Substitutions in a minibinder against a clostridial cupin

The starting design was a 92-residue minibinder with three helices and a short tail, modelled against a cupin domain-containing protein from Clostridia.

Target: MIVRKLNDVQEFPVTQLVYKGQSLSMEGVGIRWLTHKGIGEANYKHNFAIRYFTIQPHCIIPSHDHEYVEGVFILKGKIRAISGEEETVLEPNDLLYVPSWEAHYLENIGEEEAAFICCIDCLGDKGNCMPGVKTNKC

Starting binder: GKKEKKKVKRLIINLYDSAAFLSYIYDQLIEKGDYEDAKETLKMLKKTIKMLKELKHDRKHGKKSNTKKAEKVIKAARKVQNKLAKKVPWPV

The two are predicted to dock like this:
């Protein structure tokens, strides 16, 4: 078994993403990769990643899409989500599912740090769950 | 003891983790043509893999693991990751 304690996992600032060939900037977004394909030896291989996200008050993850599907489970805060042509407000214990290639946008509309768990499909060997995993020493 | 074996296992997992992220950051920096930062990332990746191999070897042969050195390597790797993660896109 692998145990990941949140305070022992490196948080990365997420400052850019790519959408329709353009680099989009963002601020106030942090990510911790709790599980991914590169964690541990070959017997721990799995085809999903679980990430812990934070979004500071009034910060956004701008509209973007990708082939992999994702599930977003809200832990704290209040998130305005736009996915496809639909809009909703997510609160703690709410789940958002984003299908393949559906454009989506997330905004912390609260006055406190928002946090959520994000689960993504690795799509087998396409590397969306950490590029280079198959070359990094099993 | 059990505490020391658990600590060594945790350090090995953290070294695997850092190696995966440094590899990703390296590939992204190469793709966007940031070769100076890619060189820095690769240097740290090699150091991380070397430490990982050392811990796995010492565990396999019943040798005492240099956990203090491993912690320093992980700290150094995370410093490079934090600095350079800002310069590459991430799957969101």
């Amino acid at each position: 078994m692998i145990v990941r304690k949140l305070n022992d996992v490196q948080e990365f600032p997420v400052t850019q993403l790519v959408y329709k060939g353009q680099s989009l900037s963002m601020e106030g977004v942090g990510i911790r990769w709790l599980t991914h394909k590169g964690i541990g030896e070959a017997n721990y291989k799995h085809n999903f990643a679980i990430r812990y996200f934070t979004i500071q008050p009034h910060c956004i993850i701008p509209s973007h899409d990708h082939e992999y599907v994702e599930g977003v489970f809200i832990l704290k805060g209040k998130i305005r989500a736009i996915s496809g042509e639909e809009e909703t407000v997510l609160e703690p214990n709410d789940l958002l599912y984003v299908p393949s290639w559906e454009a989506h946008y997330l905004e912390n509309i609260g006055e406190e740090e928002a946090a959520f768990i994000c689960c993504i499909d690795c799509l087998g060997d396409k590397g969306n769950c950490m590029p280079g995993v198959k070359t990094n020493k099993c | 003891g059990k505490k020391e074996k658990k600590k060594v296992k945790r350090l090995i997992i953290n070294l695997y983790d850092s190696a995966a992220f440094l590899s990703y950051i390296y590939d992204q920096l190469i793709e966007k043509g940031d070769y100076e930062d890619a060189k820095e990332t690769l240097k740290m990746l090699k150091k991380t893999i070397k430490m990982l191999k050392e811990l796995k070897h010492d565990r396999k042969h019943g040798k005492k693991s240099n956990t203090k050195k491993a912690e320093k390597v992980i700290k150094a790797a995370r410093k490079v990751q934090n600095k350079l993660a800002k310069k590459v896109p991430w799957p969101v």

Helix 1 lay across the target, with binder D17 forming a salt bridge to target R4 and binder F21 resting against target F12, W33, H36 and M130. Helix 3 ran past target residues 8 to 16, and the tail ended with binder V92 among target L17, F53, I61 and H64.

All structures, and every gain or loss of binding, were computed rather than measured. Each variant was built on the best design so far, called the incumbent. Below, substituted residues always belong to the binder, and the partners they touch to the target.

Variant 1. I49L altered a helix 2 residue with no lasting partner, and V88M a tail residue that grazed Q16. Predicted binding held, and the starting design remained the incumbent. L49 only brushed V133, and M88 brushed T15 and Q16, so these hydrophobic swaps probably buried little extra surface.

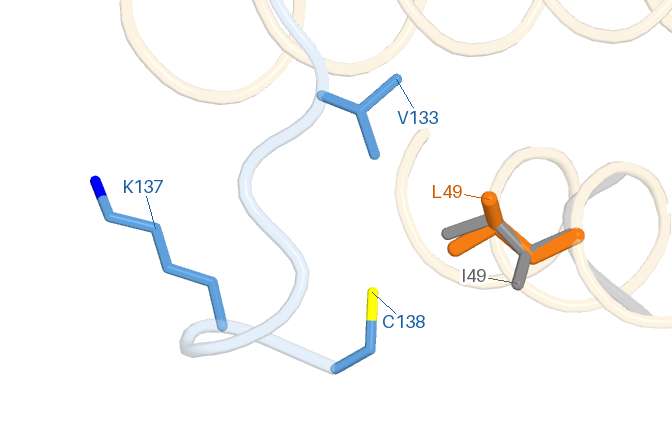
I49L near target V133, K137 and C138, with the old side chain gray, the new one orange and target residues blue. Only one of the repeated predictions is pictured each time, with dashes for its possible hydrogen bonds; the discussion ignores those that don't recur across predictions.

Variant 2. N14Q and S23D changed helix 1, where N14 had hydrogen-bonded to D8 and S23 had grazed G132. Q81N and K86Y changed helix 3, where Q81 had touched F12 and K86 had met P13, T15 and Q16. Predicted binding improved, and this became the incumbent. D23 formed a salt bridge with K137 and a hydrogen bond to the K134 backbone, while binder D27 paired with K134. Q14 lost its hydrogen bond, N81 stayed on F12, and Y86 kept the backbone bonds to T15 and Q16. Acid facing lysines plausibly helped, though no substitution was tested alone.

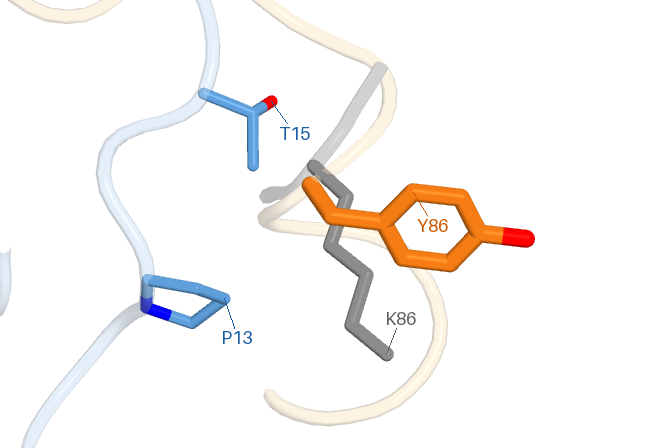
K86Y beside target P13 and T15.

Variant 3. A19N, L42R, P89I and V92I replaced residues that had touched, respectively, V133 (lightly), K137, Q16 to V18, and the pocket around F53. Against the incumbent, predicted binding was indistinguishable, so nothing was kept. N19 and R42 had no regular partners, and I89 retained only Q16. I92 still met F53 and H64, suggesting room for a slightly larger aliphatic group.

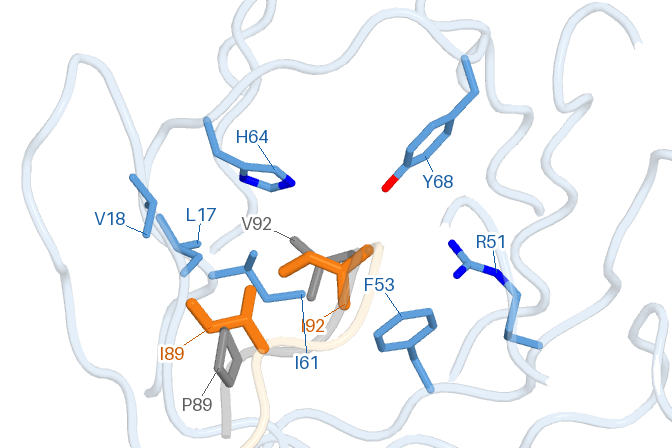
V92I and P89I with target L17, V18, R51, F53, I61, H64 and Y68.

Variant 4. A19K, D23E, L42Y and N81D changed the light contact with V133, both the salt bridge and the packing at K137, and a contact with F12. The variant looked like a step backward in the model and was dropped. D81 stayed on F12, but K19 and Y42 found no partner. E23 lost the bonds to K134 and K137 despite keeping its charge, perhaps because the longer chain misplaced the carboxylate.

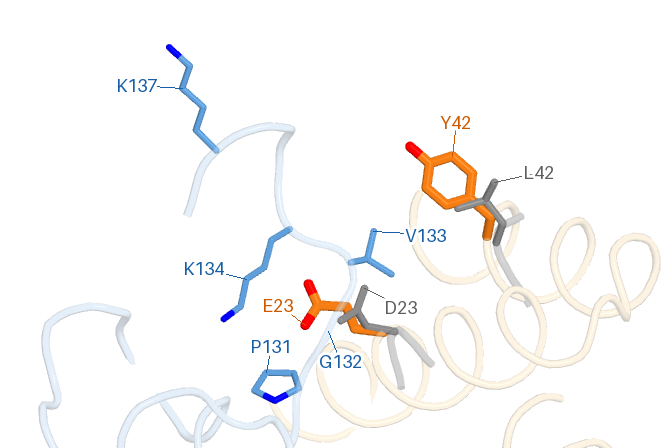
D23E and L42Y near target P131 to K134 and K137.

Variant 5. I13Q, D23S, I49K and M51I replaced residues that had met I2 and I39, the K134 to K137 loop, C138, and nothing consistently. Together they appeared detrimental to predicted binding and were discarded. Q13 and S23 made only glancing contacts, and K49 and I51 none that lasted. Losing the salt bridge while adding a lysine near this basic loop may have contributed.

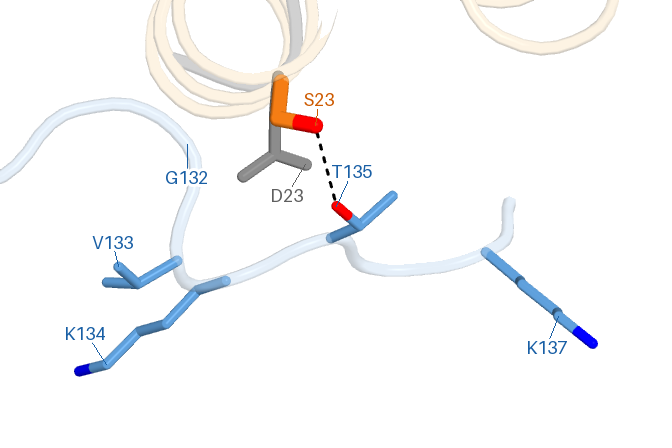
D23S beside target G132 to T135 and K137.

Variant 6. A20I, L45W, A85F and V88Q enlarged residues that had lain against P131 and G132, K137, F12, and (faintly) Q16. Predicted binding worsened sharply, and the incumbent stood. I20 touched H36 and P131, W45 lost K137, F85 stayed on F12, and Q88 bonded to the Q16 backbone. Binder D23 lost its hydrogen bond to K134, so the added bulk may have displaced the target loop.

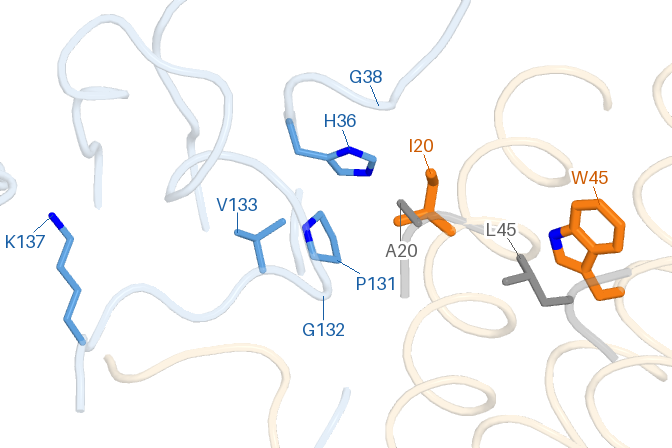
A20I and L45W with target H36, G38, P131 to V133 and K137.

Variant 7. A20I returned with F21Y, D23N and L42D. A20 and F21 had shared P131, F21 also reaching F12, W33 and H36, while D23 and L42 had met K137. The predicted result was a large loss of binding, and the variant was rejected. I20 touched G38, M130 and P131, Y21 lost W33 and H36, and neither N23 nor D42 held K137. Both A20I variants had fared badly, suggesting a tight space suited to alanine.

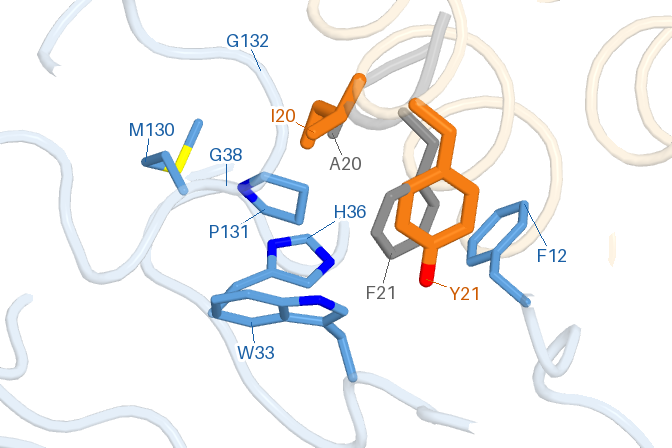
F21Y and A20I among target F12, W33, H36, G38 and M130 to G132.

Variant 8. A19R, D23E, L42V and V92F altered the light V133 contact, two contacts with K137, and the valine in the F53 pocket. Predicted binding was far inferior, and the incumbent stayed. R19 grazed G38, while E23 and V42 lost their partners. F92 kept the pocket contacts and added V14, but binder P91 lost its backbone bond to R51. The ring may have crowded the tail, though the losses at K137 could also be responsible.

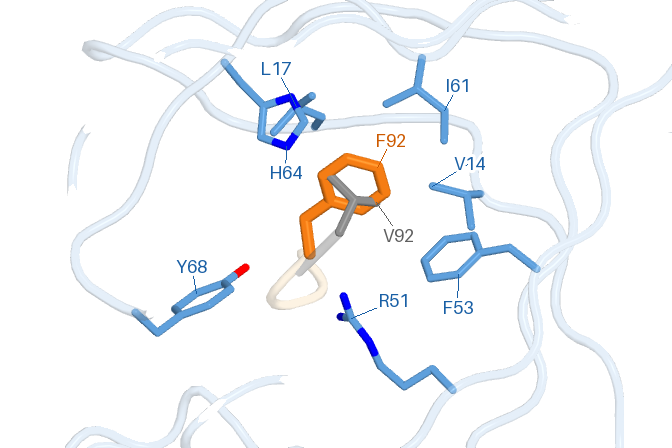
V92F among target V14, L17, R51, F53, I61, H64 and Y68.

Variant 9. F21S, D23Y, L42A and Y86R replaced the ring against F12, W33 and H36, two partners of K137, and the tyrosine on T15. In the model this looked like a wash, and it was not kept. S21 retained only F12, Y23 moved to P131, A42 lost contact, and R86 preserved the backbone bonds to T15 and Q16. The contacts did not explain this tolerance, but evidently neither F21 nor D23 was indispensable.

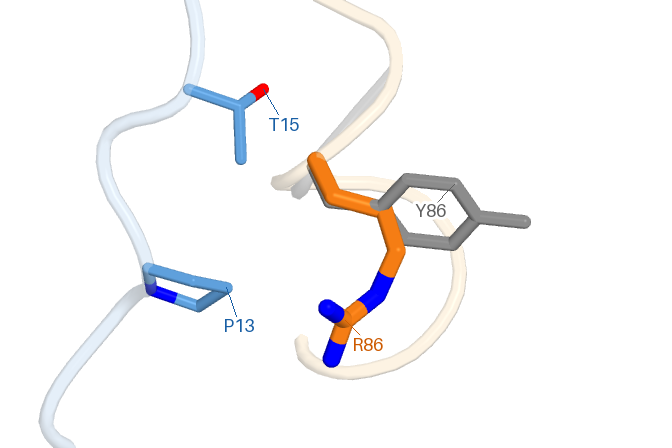
Y86R beside target P13 and T15.

Variant 10. I13L, F21V, D23R and K87F changed residues that had met I2 and I39, the aromatic patch around W33, the lysine-bearing loop, and Q16. They appeared inconsequential for predicted binding, leaving the incumbent in place. L13 kept both partners, V21 touched F12 and M130, R23 lay on P131, and F87 grazed Q16. Even charge reversal at 23 was tolerated, possibly offset by the other changes.

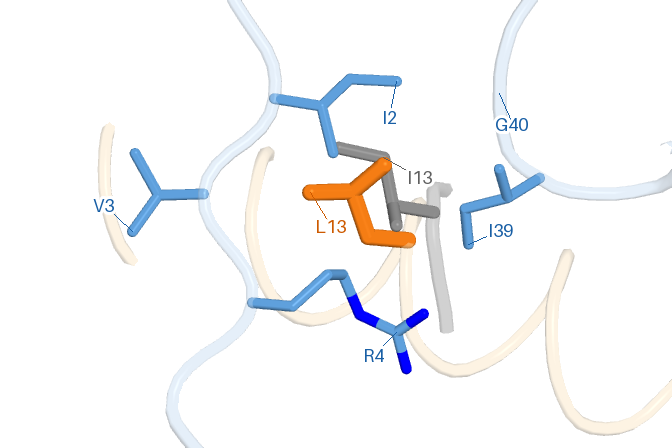
I13L with target I2, V3, R4, I39 and G40.

Variant 11. R78M and A85V changed helix 3, where R78 had contacted Q10 and hydrogen-bonded to the D8 backbone, and A85 had sat on F12. Predicted binding fell steeply, and both were discarded. M78 kept Q10 but could not donate the bond to D8. V85 added P13, while binder Y86 and K87 lost backbone bonds to T15 and Q16, respectively. A lost anchor, crowding, or both may have shifted the helix.

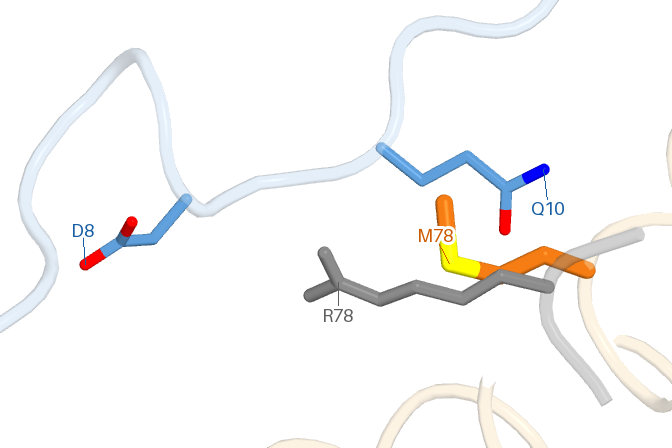
R78M near target D8 and Q10.

Variant 12. D27K reversed a charge paired with K134 and K137, and P91R replaced a proline that had touched W33 and C129 and bonded through its backbone to R51. The model gave a large loss of binding, so neither was adopted. K27 had no partner. R91 bonded to the N128 and G132 backbones but lost R51. Those new bonds probably could not repay the lost salt bridges and a less rigid tail.

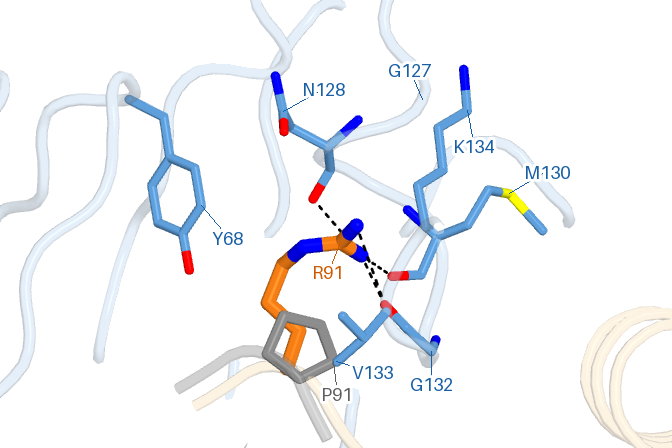
P91R with target Y68, G127, N128, M130 and G132 to K134.

Variant 13. D23S and Y26M changed two partners of K137, I49T a partner of C138, and R78L the hydrogen-bond donor to D8. Predicted binding was far below the incumbent's, and the variant was set aside. S23 just reached G132, M26 and T49 lost contact, and L78 kept only packing against Q10. Weakening two separate patches probably accounted for the drop.

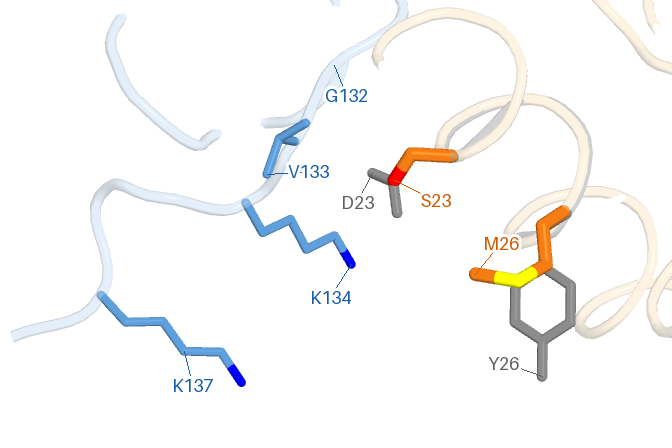
D23S and Y26M near target G132 to K134 and K137.

Variant 14. D23H, R78N, Y86N and P89S replaced residues that had engaged K134 and K137, D8 and Q10, T15 and Q16, and Q16 to V18. This looked like a setback for predicted binding and was not retained. H23 lay on P131, N86 kept its backbone bonds, and S89 kept its partners. N78 missed D8, as had every replacement of R78, suggesting that arginine's reach mattered.

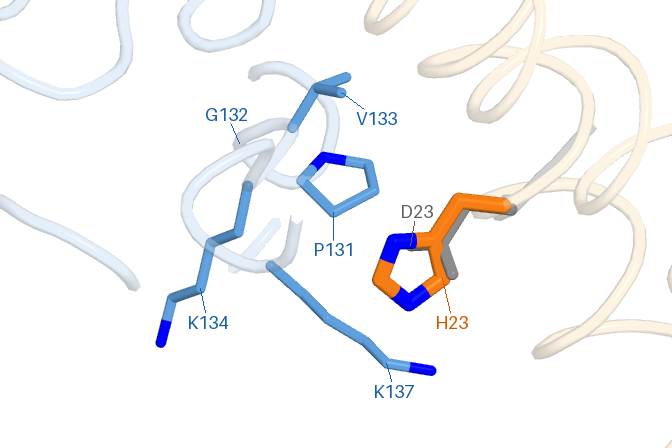
D23H near target P131 to K134 and K137.

Variant 15. K9I, Y16L, F21W and W90N changed residues that had met, respectively, the M1 backbone, I39 to E41, the aromatic patch, and F12, V14, W33 and the Q16 backbone. They appeared highly detrimental in the model and were rejected. I9 lost M1, L16 kept only I39, and W21 lost H36. N90 hydrogen-bonded to W33 but gave up the packing and the Q16 bond, and binder P89 left Q16 and L17. The tail had probably loosened, though the helix 1 changes may have shared the cost.

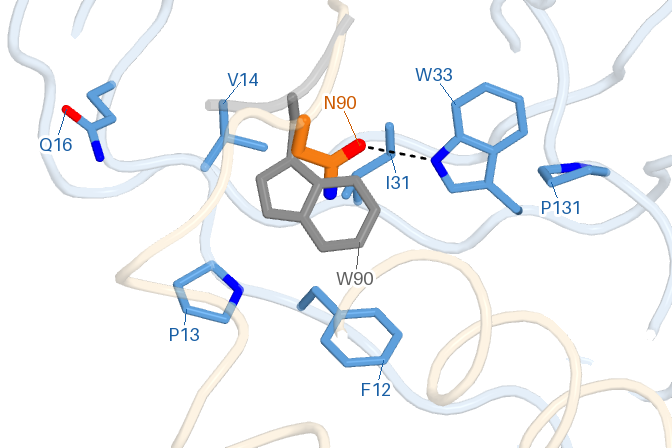
W90N among target F12, P13, V14, Q16, I31, W33 and P131.

Variant 16. R59H altered a helix 2 residue salt-bridged to E41, and K87Y one whose backbone had bonded to Q16. Predicted binding held, and the incumbent stayed. H59 lost E41, suggesting that this bridge was dispensable. Y87 kept the Q16 bond, which needed no particular contact from the side chain.

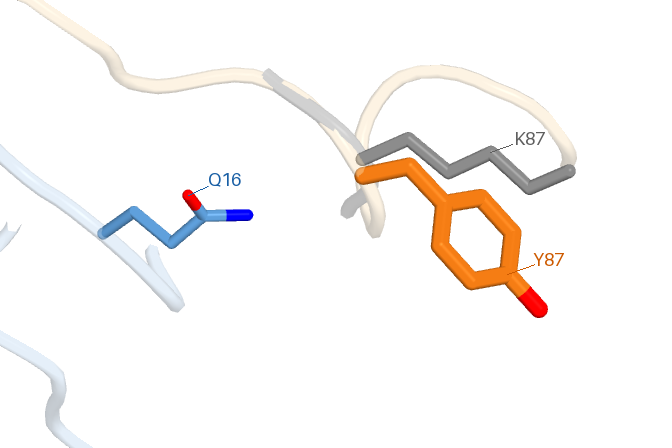
K87Y beside target Q16.

Variant 17. I13N replaced the isoleucine against I2 and I39, and N82A trimmed a helix 3 residue that had grazed Q10, E11 and F12. The predicted result was an improvement, and this became the incumbent. N13 lightly touched I2 and I39 to E41, and A82 lightly touched Q10 and F12. These contacts did not explain the gain, although alanine may have stabilized helix 3. Neither substitution was isolated.

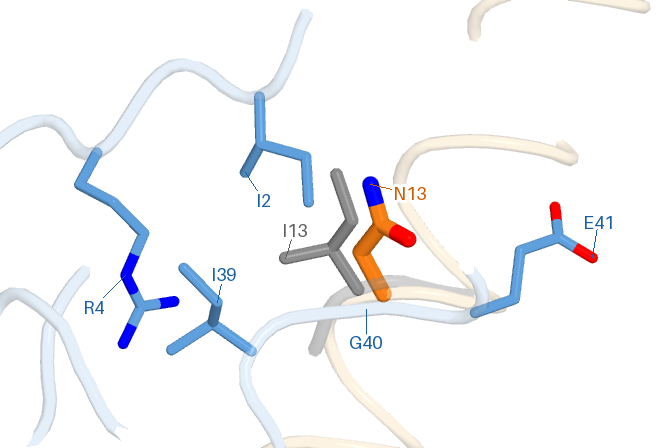
I13N with target I2, R4 and I39 to E41.

Variant 17 was the best overall, carrying I13N, N14Q, S23D, Q81N, N82A and K86Y. Its predicted binding was far better than that of the start, and its interface was modelled with confidence.

Final binder: GKKEKKKVKRLINQLYDSAAFLDYIYDQLIEKGDYEDAKETLKMLKKTIKMLKELKHDRKHGKKSNTKKAEKVIKAARKVNAKLAYKVPWPV

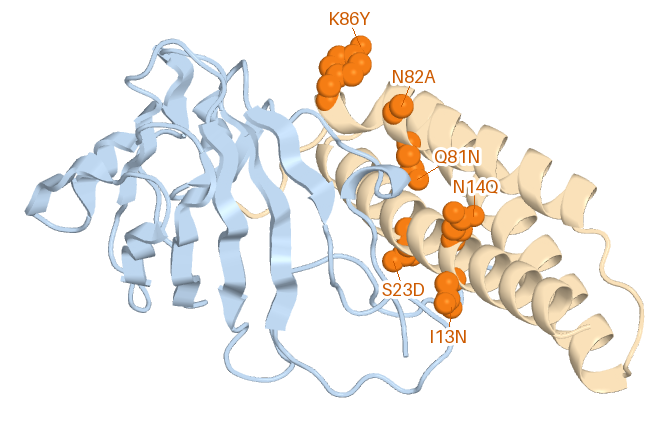
The final complex, with the target pale blue, the binder pale orange and side chains that differ from the start as orange spheres.

Although substitutions were never tested singly, the predictions favored several features. In the tail, they favored aromatic W90 against target F12, V14 and W33, proline at 91, and valine or isoleucine at 92 in the target's F53 pocket. Backbone bonds to target T15 and Q16 came from binder positions 86, 87 and 90, and the first two accepted basic or aromatic side chains. Arginine was preferred at 78 to reach target D8, and alanine at 20 and 85, against target P131 and F12.

Acids at binder 23 and 27 suited target K137, although D23 was replaceable in some combinations. Binder D17 paired with target R4 and H36 but was never varied. The predictions argued against bulk at 20 and 85, rings larger than phenylalanine at 21, phenylalanine at 92, lysine at 27, and trading the tail's snug hydrophobic residues at 90 and 91 for polar ones, even when these made new hydrogen bonds.